# Shaping a nanobody against S-adenosylmethionine decarboxylase

This site on S-adenosylmethionine decarboxylase poses a problem of mixed chemistry. A helix, a loop and a strand place leucine, isoleucine and tryptophan side chains beside aspartates and lysines. A nanobody has to cover the nonpolar surface without cutting the neighbouring charges off from water and leaving them unpaired.

Target sequence: MIYHKHLLVNAKVNNPINTEESGIEFLKNLVNQINMKIIKGPFASYVDAPGNRGLTAIVMIETSHIAFHIWDELDPALIQFDLYTCGQLDLDAVLKTFGSQFDIKEIDWVLFDRESGFVVEAQSS

Starting nanobody sequence: QVQLVESGGGLVQAGGSLRLSCAASGFIFSLSWLRWYRQAPGKEREWVAAIFYGDGSAYYADSVKGRFTISRDNAKNTVYLQMNSLKPEDTAVYYCNVFNIYRGRPSKNYWGQGTQVTVSA

Predicted structure:
């Protein structure tokens, strides 16, 4: 069965990742925890521009992609994360992985079924 | 909801050990993090260690890796922090925290009142 799942996460954290290596390690660990397979990457780049400093990281997985952005000039820092997959998604494993990496202050998320549009399958609030 | 009571703090010489306890009352969901934080005078509260309620996976701040061990006893609904090889810089009020991630409602933090740990040179 082919799925069309898109998970969006908005998190505020006290201990952001700010190196390319750490961003790559986070994505490798996440892909492993959700039992998916990397096809390309991960790739990461740190933008050192005043007012917009932060890390961007992305990975192509066998079932599509994962990406995130961190704005570390904010206190707490802001993470925007997206995961698209055509396979099964272990949402709880994604959320657990966030809690294992980050000192989370706030977290909001929504899971869409995108087969026929933007249908909310589950959400935090 | 969830109430947390820390104990086990005190005065200890550098190189010594202490074991902190955090007794939880109330229901803890399987998708929860049990965490220890500390706050030294004039500093911000910082994360020390976390254990996942569901499977007991444990994680540590770099400053305490190899010296501190977080654990839990499901039957007693209690979280522990074993602190070995203590240093003066470990002096702080230590706080227990439960962070629940829910489906269909906002995530929730619960905090204890704290227990003082003082490490003398």
């Amino acid at each position: 069965m082919i799925y069309h799942k898109h998970l969006l996460v908005n998190a505020k954290v006290n201990n952001p990742i700010n190196t390319e290596e750490s961003g790559i390690e986070f994505l490798k660990n996440l892909v492993n925890q959700i039992n998916m397979k990397i096809i390309k990457g991960p790739f990461a780049s740190y933008v050192d521009a005043p007012g917009n400093r932060g890390l961007t990281a992305i990975v192509m997985i066998e079932t599509s992609h994962i990406a995130f952005h961190i704005w570390d000039e904010l206190d707490p820092a802001l993470i925007q994360f997206d995961l698209y997959t055509c396979g099964q998604l272990d949402l709880d494993a994604v959320l657990k992985t966030f809690g294992s990496q980050f000192d989370i202050k706030e977290i909001d998320w929504v899971l869409f079924d995108r087969e026929s549009g933007f249908v909310v399958e589950a959400q935090s609030s | 909801q969830v109430q947390l009571v820390e104990s086990g703090g005190g005065l200890v010489q550098a190189g010594g050990s202490l074991r902190l306890s955090c007794a939880a009352s109330g229901f803890i969901f399987s998708l929860s993090w049990l965490r220890w934080y500390r706050q030294a005078p004039g500093k911000e509260r910082e994360w020390v260690a976390a254990i996942f309620y569901g499977d007991g996976s444990a994680y540590y701040a770099d400053s305490v890796k190899g010296r501190f061990t977080i654990s839990r006893d499901n039957a007693k609904n209690t979280v522990y922090l074993q602190m070995n090889s203590l240093k003066p810089e470990d002096t702080a009020v230590y706080y227990c925290n439960v962070f629940n991630i829910y489906r269909g409602r906002p995530s929730k933090n619960y905090w204890g009142q704290g227990t003082q740990v003082t490490v003398s040179a």

Every gain, loss or lack of change described here is a computational estimate rather than a measurement, as is every structure. Residues are numbered sequentially along each chain, not by an antibody scheme, and belong to the nanobody unless marked as the target's.

In the starting model, the binding loops CDR1 and CDR2 lie along the target helix from Asp92 to Ser100. Nanobody residues Arg35 and Tyr37 meet target Asp103, while CDR3 reaches target Leu95, Ile104, Ile107, Trp109 and Ser124. Each mutant is built on and compared with the baseline, the best design so far.

1. The substitution p.Asp55Ser changes a CDR2 aspartate that forms a salt bridge with target Lys96. This variant is predicted to be a weaker binder than the baseline and is set aside. It has no reliable bound arrangement from which to read new contacts. Serine is short and neutral, so the likely cost is the lost charge pairing.

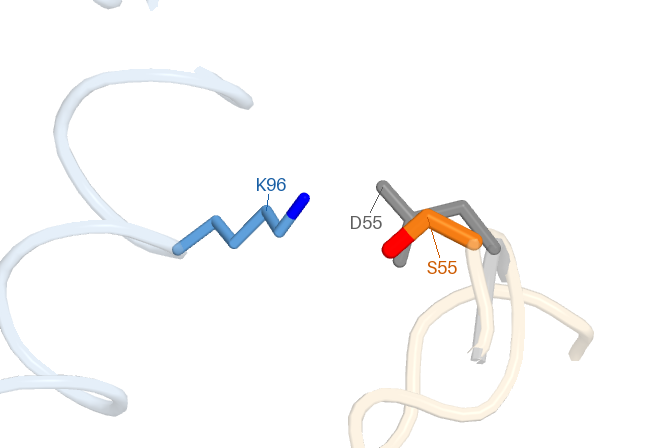
The p.Asp55Ser mutant is laid onto the baseline pose near target Lys96, with the old side chain gray, the new one orange and the target blue. Each close-up shows one of several predicted models, with close polar atoms joined by dashes; some don't hold up in repeat predictions, and the text doesn't count them.

2. In CDR2, p.Ser57Gly removes a side chain that grazes target Lys96, and p.Tyr59Arg replaces a ring resting on target Ser100. The predicted outcome for engagement of the target is a loss, so the baseline stands. The new contacts are uncertain. Glycine may loosen the loop, or arginine may bring unwelcome positive charge near target Lys96, but the two effects cannot be separated.

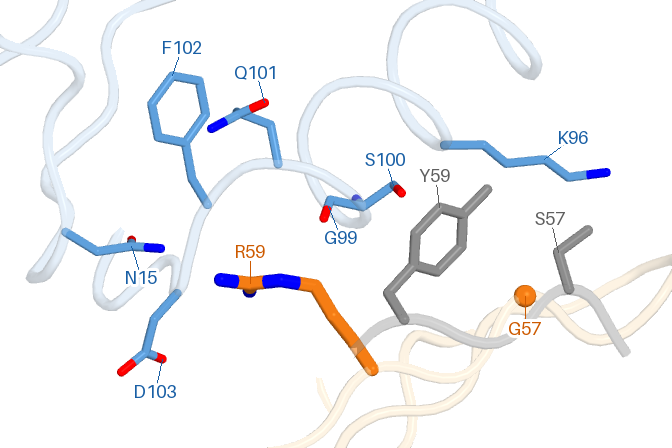
The p.Tyr59Arg and p.Ser57Gly substitutions appear with target residues including Lys96, Ser100 and Asp103.

3. This mutant combines p.Phe52Ser, p.Asp55Phe and p.Tyr59Leu in CDR2. Phe52 lies against target Lys96, Asp55 pairs with that lysine's charge, and Tyr59 covers target Ser100. Here is the call: predicted binding is down, and none of the three is kept. The model cannot place the mutant with confidence. Lysine offers both a hydrocarbon stem and a charged tip, and removing the existing partners of both plausibly contributes.

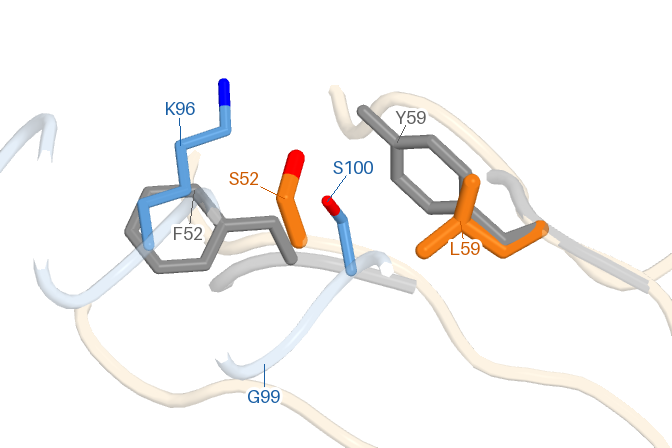
The p.Tyr59Leu and p.Phe52Ser substitutions are overlaid on the baseline pose beside target Lys96, Gly99 and Ser100.

4. In CDR3, p.Pro106Trp replaces a proline that only brushes target Ser124. The variant is expected to bind more weakly than the baseline, which stays in place. No dependable pose shows where the tryptophan goes. Its large ring system may be hard to accommodate at this edge of the interface.

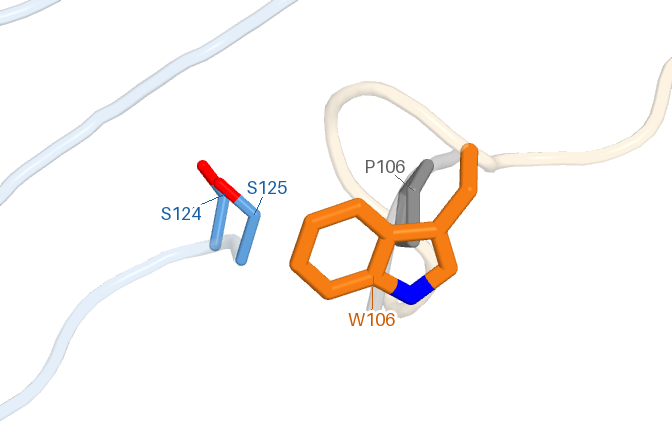
The p.Pro106Trp mutant is laid onto the baseline pose next to target Ser124 and Ser125.

5. Here p.Leu31Tyr in CDR1 joins p.Tyr102Gln and p.Gly104Pro in CDR3. Leu31 sits against target Asp92, Tyr102 skims target Trp109 and Ser124, and Gly104 makes backbone hydrogen bonds with target Gln123 and Ser124. The computed outcome is a loss, and the mutant is dropped. Its placement is unresolved. Proline lacks a backbone amide hydrogen and cannot adopt many of glycine's conformations, so it may upset the backbone pairing, though either other substitution could also be responsible.

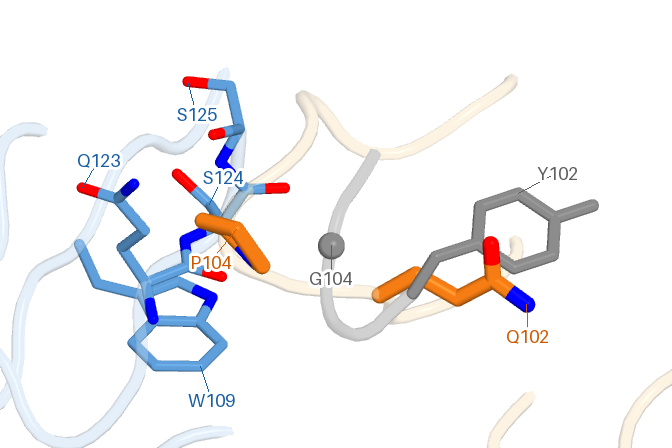
The p.Gly104Pro and p.Tyr102Gln substitutions are overlaid on the baseline pose with target Trp109, Gln123 and Ser124.

6. The pair p.Tyr102Pro and p.Pro106Lys alters two CDR3 residues that lightly touch target Ser124, with Tyr102 also skimming target Trp109. The call is that predicted binding is sharply up, and this mutant becomes the baseline. The new residues make only glancing contacts, Pro102 with target Ser124 and Lys106 with target Asp108, Ser124 and Ser125. Elsewhere, Leu31 now meets target Leu95, and Trp33 gains a hydrogen bond to target Ser100. Such light direct contacts hardly explain so large a gain. Proline may hold the loop in a useful shape, and lysine may be attracted to target Asp108, but neither is tested alone.

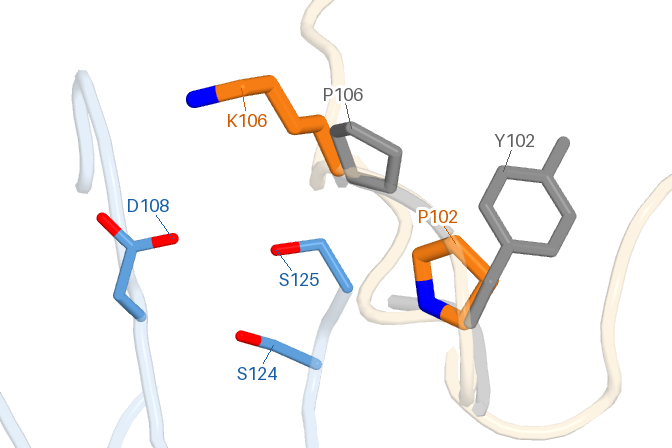
The p.Pro106Lys and p.Tyr102Pro substitutions are shown with target Asp108, Ser124 and Ser125.

7. This mutant carries p.Leu31His and p.Trp33Glu in CDR1 and p.Arg103Met in CDR3. Leu31 contacts target Leu95 and Lys96. Trp33 covers target Lys96, Gly99 and Ser100, hydrogen bonding to the last, while Arg103 forms a salt bridge with target Asp92 and leans on target Trp109. The variant is predicted to be a far weaker binder than the baseline and is discarded. No trustworthy pose emerges. Trading a broad ring for a carboxylate while also removing a salt bridge probably undermines several parts of the interface at once.

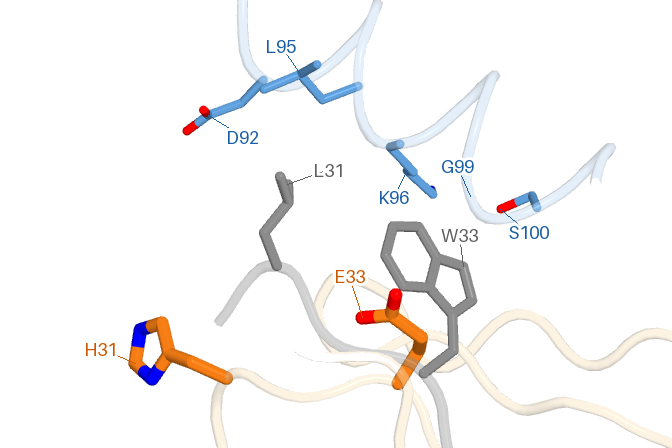
The p.Trp33Glu and p.Leu31His substitutions are laid onto the baseline pose along target Asp92, Leu95, Lys96, Gly99 and Ser100.

8. With p.Ser57Tyr and p.Arg103Asn, the residues replaced are the serine at the fringe of target Lys96 and the arginine that engages target Asp92 and Trp109. The modelled outcome for engagement is a large loss, leaving the baseline unchanged. The new contacts cannot be assigned. Asparagine has neither the charge nor the reach of arginine, which is a likely cost, although tyrosine might also crowd CDR2.

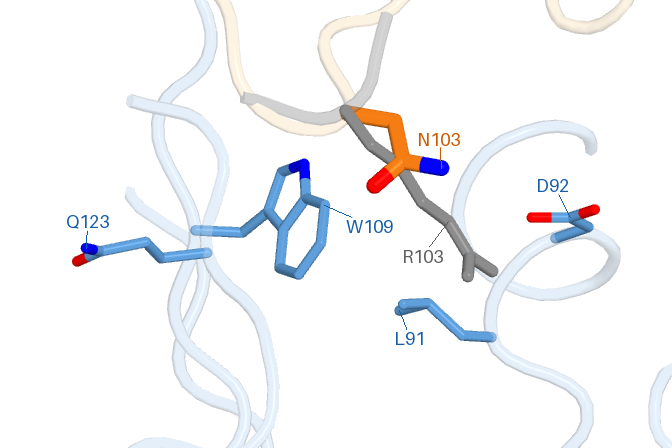
The p.Arg103Asn substitution is shown among target Leu91, Asp92, Trp109 and Gln123.

9. On its own, p.Trp33Phe changes the CDR1 ring that lies over target Lys96, Gly99 and Ser100 and hydrogen bonds to that serine. Here the call is that predicted binding is up, and Phe33 enters the baseline. Phenylalanine covers the same residues without the hydrogen bond. In CDR3, Pro102 settles against target Ile107 and Ser124 and gains a backbone hydrogen bond to target Trp109, while Ile101 loses contact with target Ile107. The helix seems to need a ring more than it needs that bond to its serine, and a smaller ring may let CDR3 seat differently.

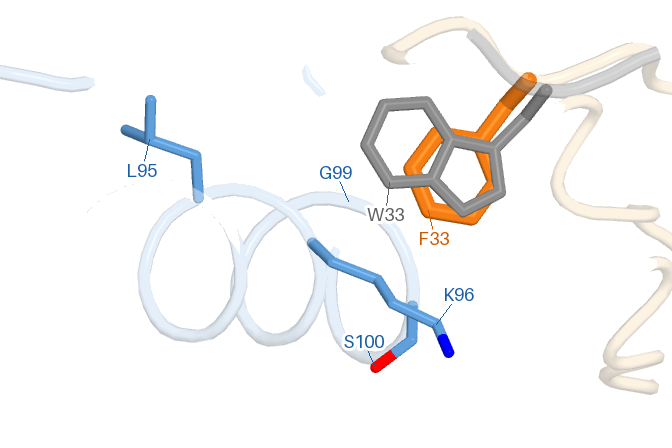
The p.Trp33Phe substitution is shown against target Leu95, Lys96, Gly99 and Ser100.

10. The substitutions p.Arg35His, p.Phe52Ser and p.Arg103Asp span all three loops. Arg35 pairs with target Asp103, and Phe52 rests on target Lys96. Arg103 has its salt bridge and packing at target Asp92, its contact with target Trp109, and a backbone hydrogen bond with target Ser124. This variant is computed to be a much weaker binder than the baseline and is not kept. Its pose is uncertain. Both target aspartates lose their arginine partners, and one would face a like charge, so electrostatics probably contributes alongside the missing ring.

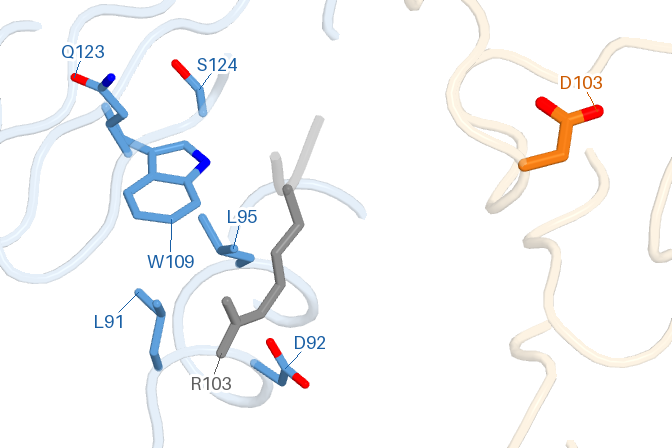
The p.Arg103Asp substitution is overlaid on the baseline pose with target residues including Asp92, Trp109 and Ser124.

11. In CDR3, p.Arg105Leu replaces a residue whose backbone hydrogen bonds with that of target Ser124. The predicted outcome is a large loss, so Arg105 stays. Leucine keeps the backbone bond, but nearby Arg103 loses its packing against target Asp92 and its own backbone bond with target Ser124. These shifts do not clearly account for the size of the drop. Arginine's charge or its ease in water may matter in ways the contacts do not reveal.

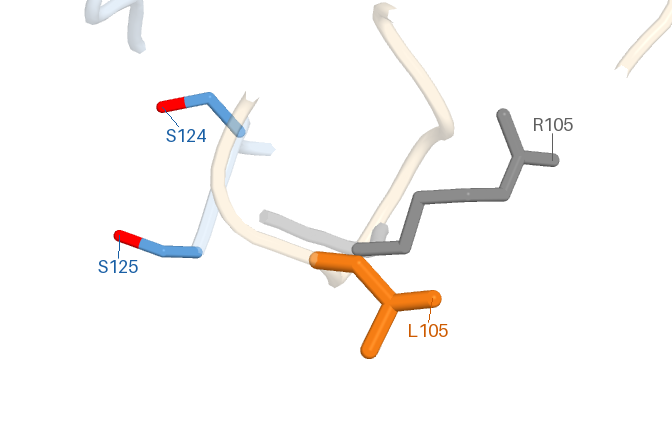
The p.Arg105Leu substitution is shown beside target Ser124 and Ser125.

12. This mutant pairs p.Gly56Asp, at a CDR2 position without lasting target contact, with p.Ile101Phe, at a CDR3 position touching target Leu95. The call for the pair is that predicted binding is down, and the baseline holds. Asp56 finds no steady partner, while Phe101 reaches target Leu95, Ile104 and Ile107. Phe99 gains packing against target Ile107, and Asn109 bonds to the backbone of target Lys105. However, Pro102 loses its hold on target Ile107, Trp109 and Ser124. That trade may be unfavorable, or CDR2 may miss its flexible glycine.

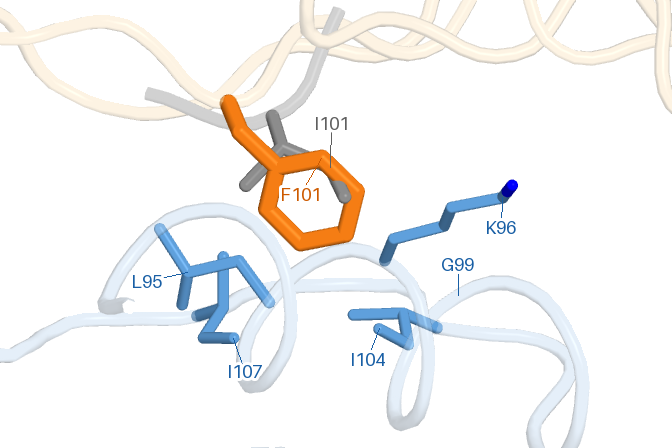
The p.Ile101Phe substitution is shown with target residues including Leu95, Ile104 and Ile107.

13. In CDR2, p.Asp55Trp and p.Tyr59Leu replace the charge partner of target Lys96 and the ring on target Ser100. The variant is predicted to bind far more weakly than the baseline and is left behind. The model settles on no clear arrangement. As with serine and phenylalanine at position 55, the salt bridge cannot form, which suggests a shared cause, although Leu59 may add to the cost.

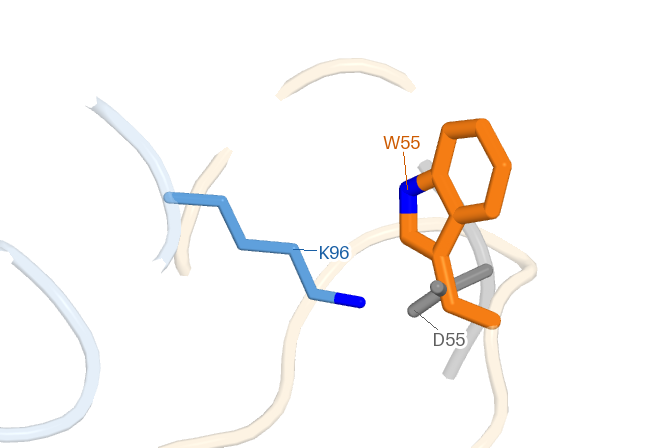
The p.Asp55Trp substitution is laid onto the baseline pose near target Lys96.

14. Now p.Ile101Phe is made alone, replacing the isoleucine that touches target Leu95. The expected outcome for engagement is a loss, and the baseline keeps Ile101. Here the ring contacts only target Leu95. Phe99 gains packing against target Ile107, and nanobody Ser107 and Asn109 bond to the backbones of target Ile107 and Lys105, respectively. Arg103 gives up its packing against target Asp92 and its backbone bond with target Ser124. In this setting, the larger side chain seems to shift the loop without covering more of the nonpolar patch itself.

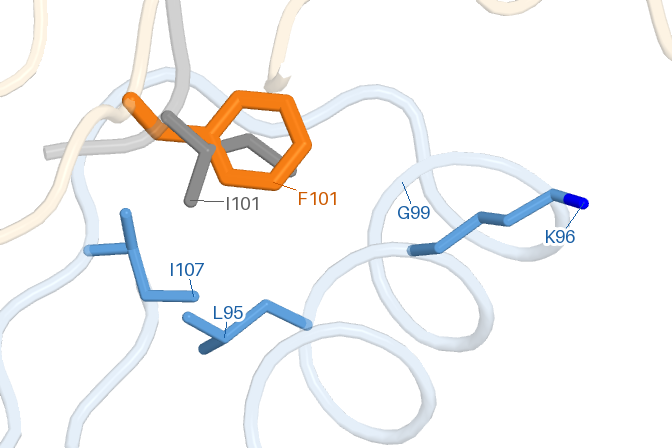
The p.Ile101Phe substitution is shown with target Leu95, Lys96, Gly99 and Ile107.

15. The substitution p.Asn109Leu alters a CDR3 residue with no persistent target contact in the baseline. The call is that predicted binding is steeply down, so Asn109 remains. The mutant cannot be positioned reliably, and the contacts offer no explanation. The polar amide may help support the loop's shape.

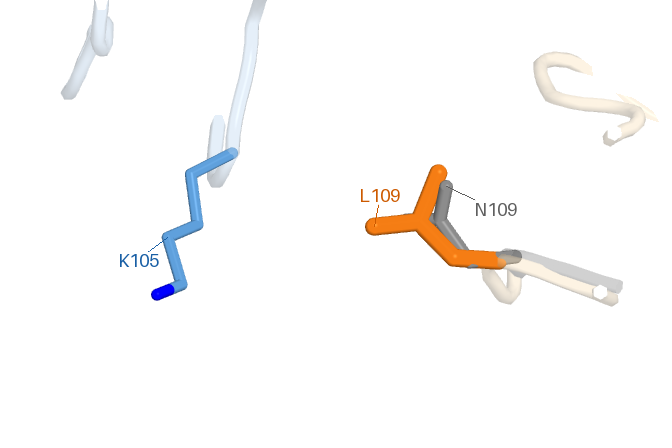
The p.Asn109Leu mutant is overlaid on the baseline pose near target Lys105.

16. This mutant combines p.Tyr53Val in CDR2 with p.Asn100Gln and p.Ile101Phe in CDR3. Neither Tyr53 nor Asn100 touches the target consistently, while Ile101 meets target Leu95. The variant is predicted to be a stronger binder than the baseline and replaces it. Val53 and Gln100 also lack steady contacts, but Phe101 spans target Leu95, Ile104 and Ile107 while Pro102 keeps its contacts, a combination seen in neither earlier Phe101 mutant. Leu31 loses target Leu95, and Arg103 loses its packing against target Asp92 and its backbone bond with target Ser124, though its salt bridge survives. Since p.Ile101Phe alone is unfavorable, one or both accompanying substitutions may help the loops accommodate the ring.

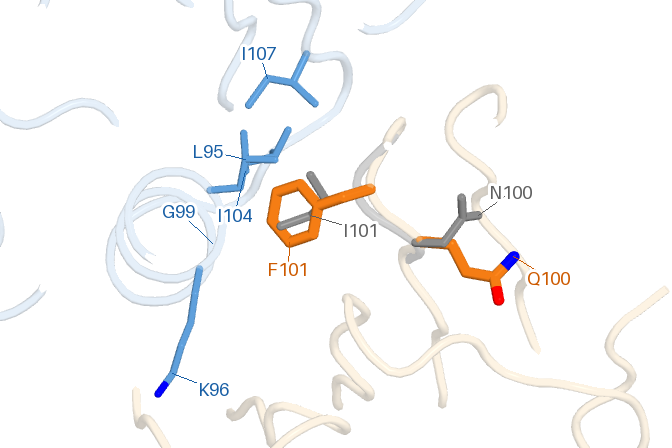
The p.Ile101Phe and p.Asn100Gln substitutions are shown with target residues including Leu95, Ile104 and Ile107.

Mutant 16 is the best design overall and is predicted to bind far better than the starting nanobody, with a confidently modelled interface. It carries p.Trp33Phe, p.Tyr53Val, p.Asn100Gln, p.Ile101Phe, p.Tyr102Pro and p.Pro106Lys.

Final sequence: QVQLVESGGGLVQAGGSLRLSCAASGFIFSLSFLRWYRQAPGKEREWVAAIFVGDGSAYYADSVKGRFTISRDNAKNTVYLQMNSLKPEDTAVYYCNVFQFPRGRKSKNYWGQGTQVTVSA

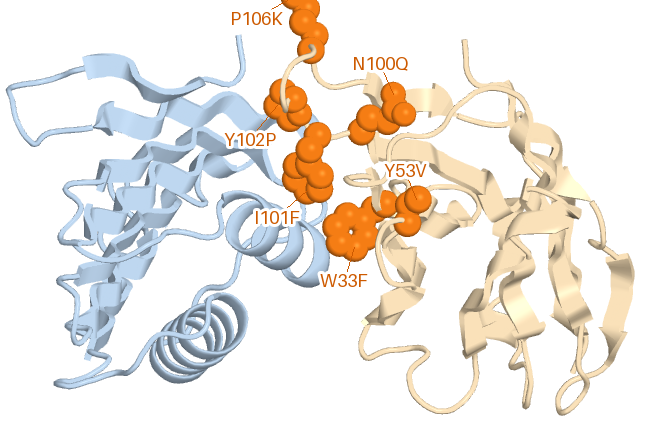
The whole final complex shows the target in pale blue and the nanobody in pale orange, with side chains that differ from the start as orange spheres.

For this target, the predictions favor a binder that answers three charges: Arg103 for target Asp92, Asp55 for target Lys96, and Arg35 for target Asp103. In the final model, Phe52 and Ser57 support the pairing at the target lysine, while framework residues Tyr37 and Trp47 flank target Asp103. Along the target helix, aromatic side chains at nanobody positions 33, 52 and 59 supply the packing, with phenylalanine preferred to tryptophan at 33.

Over the patch formed by target Leu95, Ile104 and Ile107, the predictions favor nonpolar CDR3 residues: Phe99, Pro102 as introduced with Lys106, and Phe101 only in the company of Val53 and Gln100. They disfavor designs that remove the salt bridges, put tryptophan at nanobody position 106, or replace Arg105 or Asn109 with leucine. A side chain that makes little contact with this target is therefore not necessarily free to change.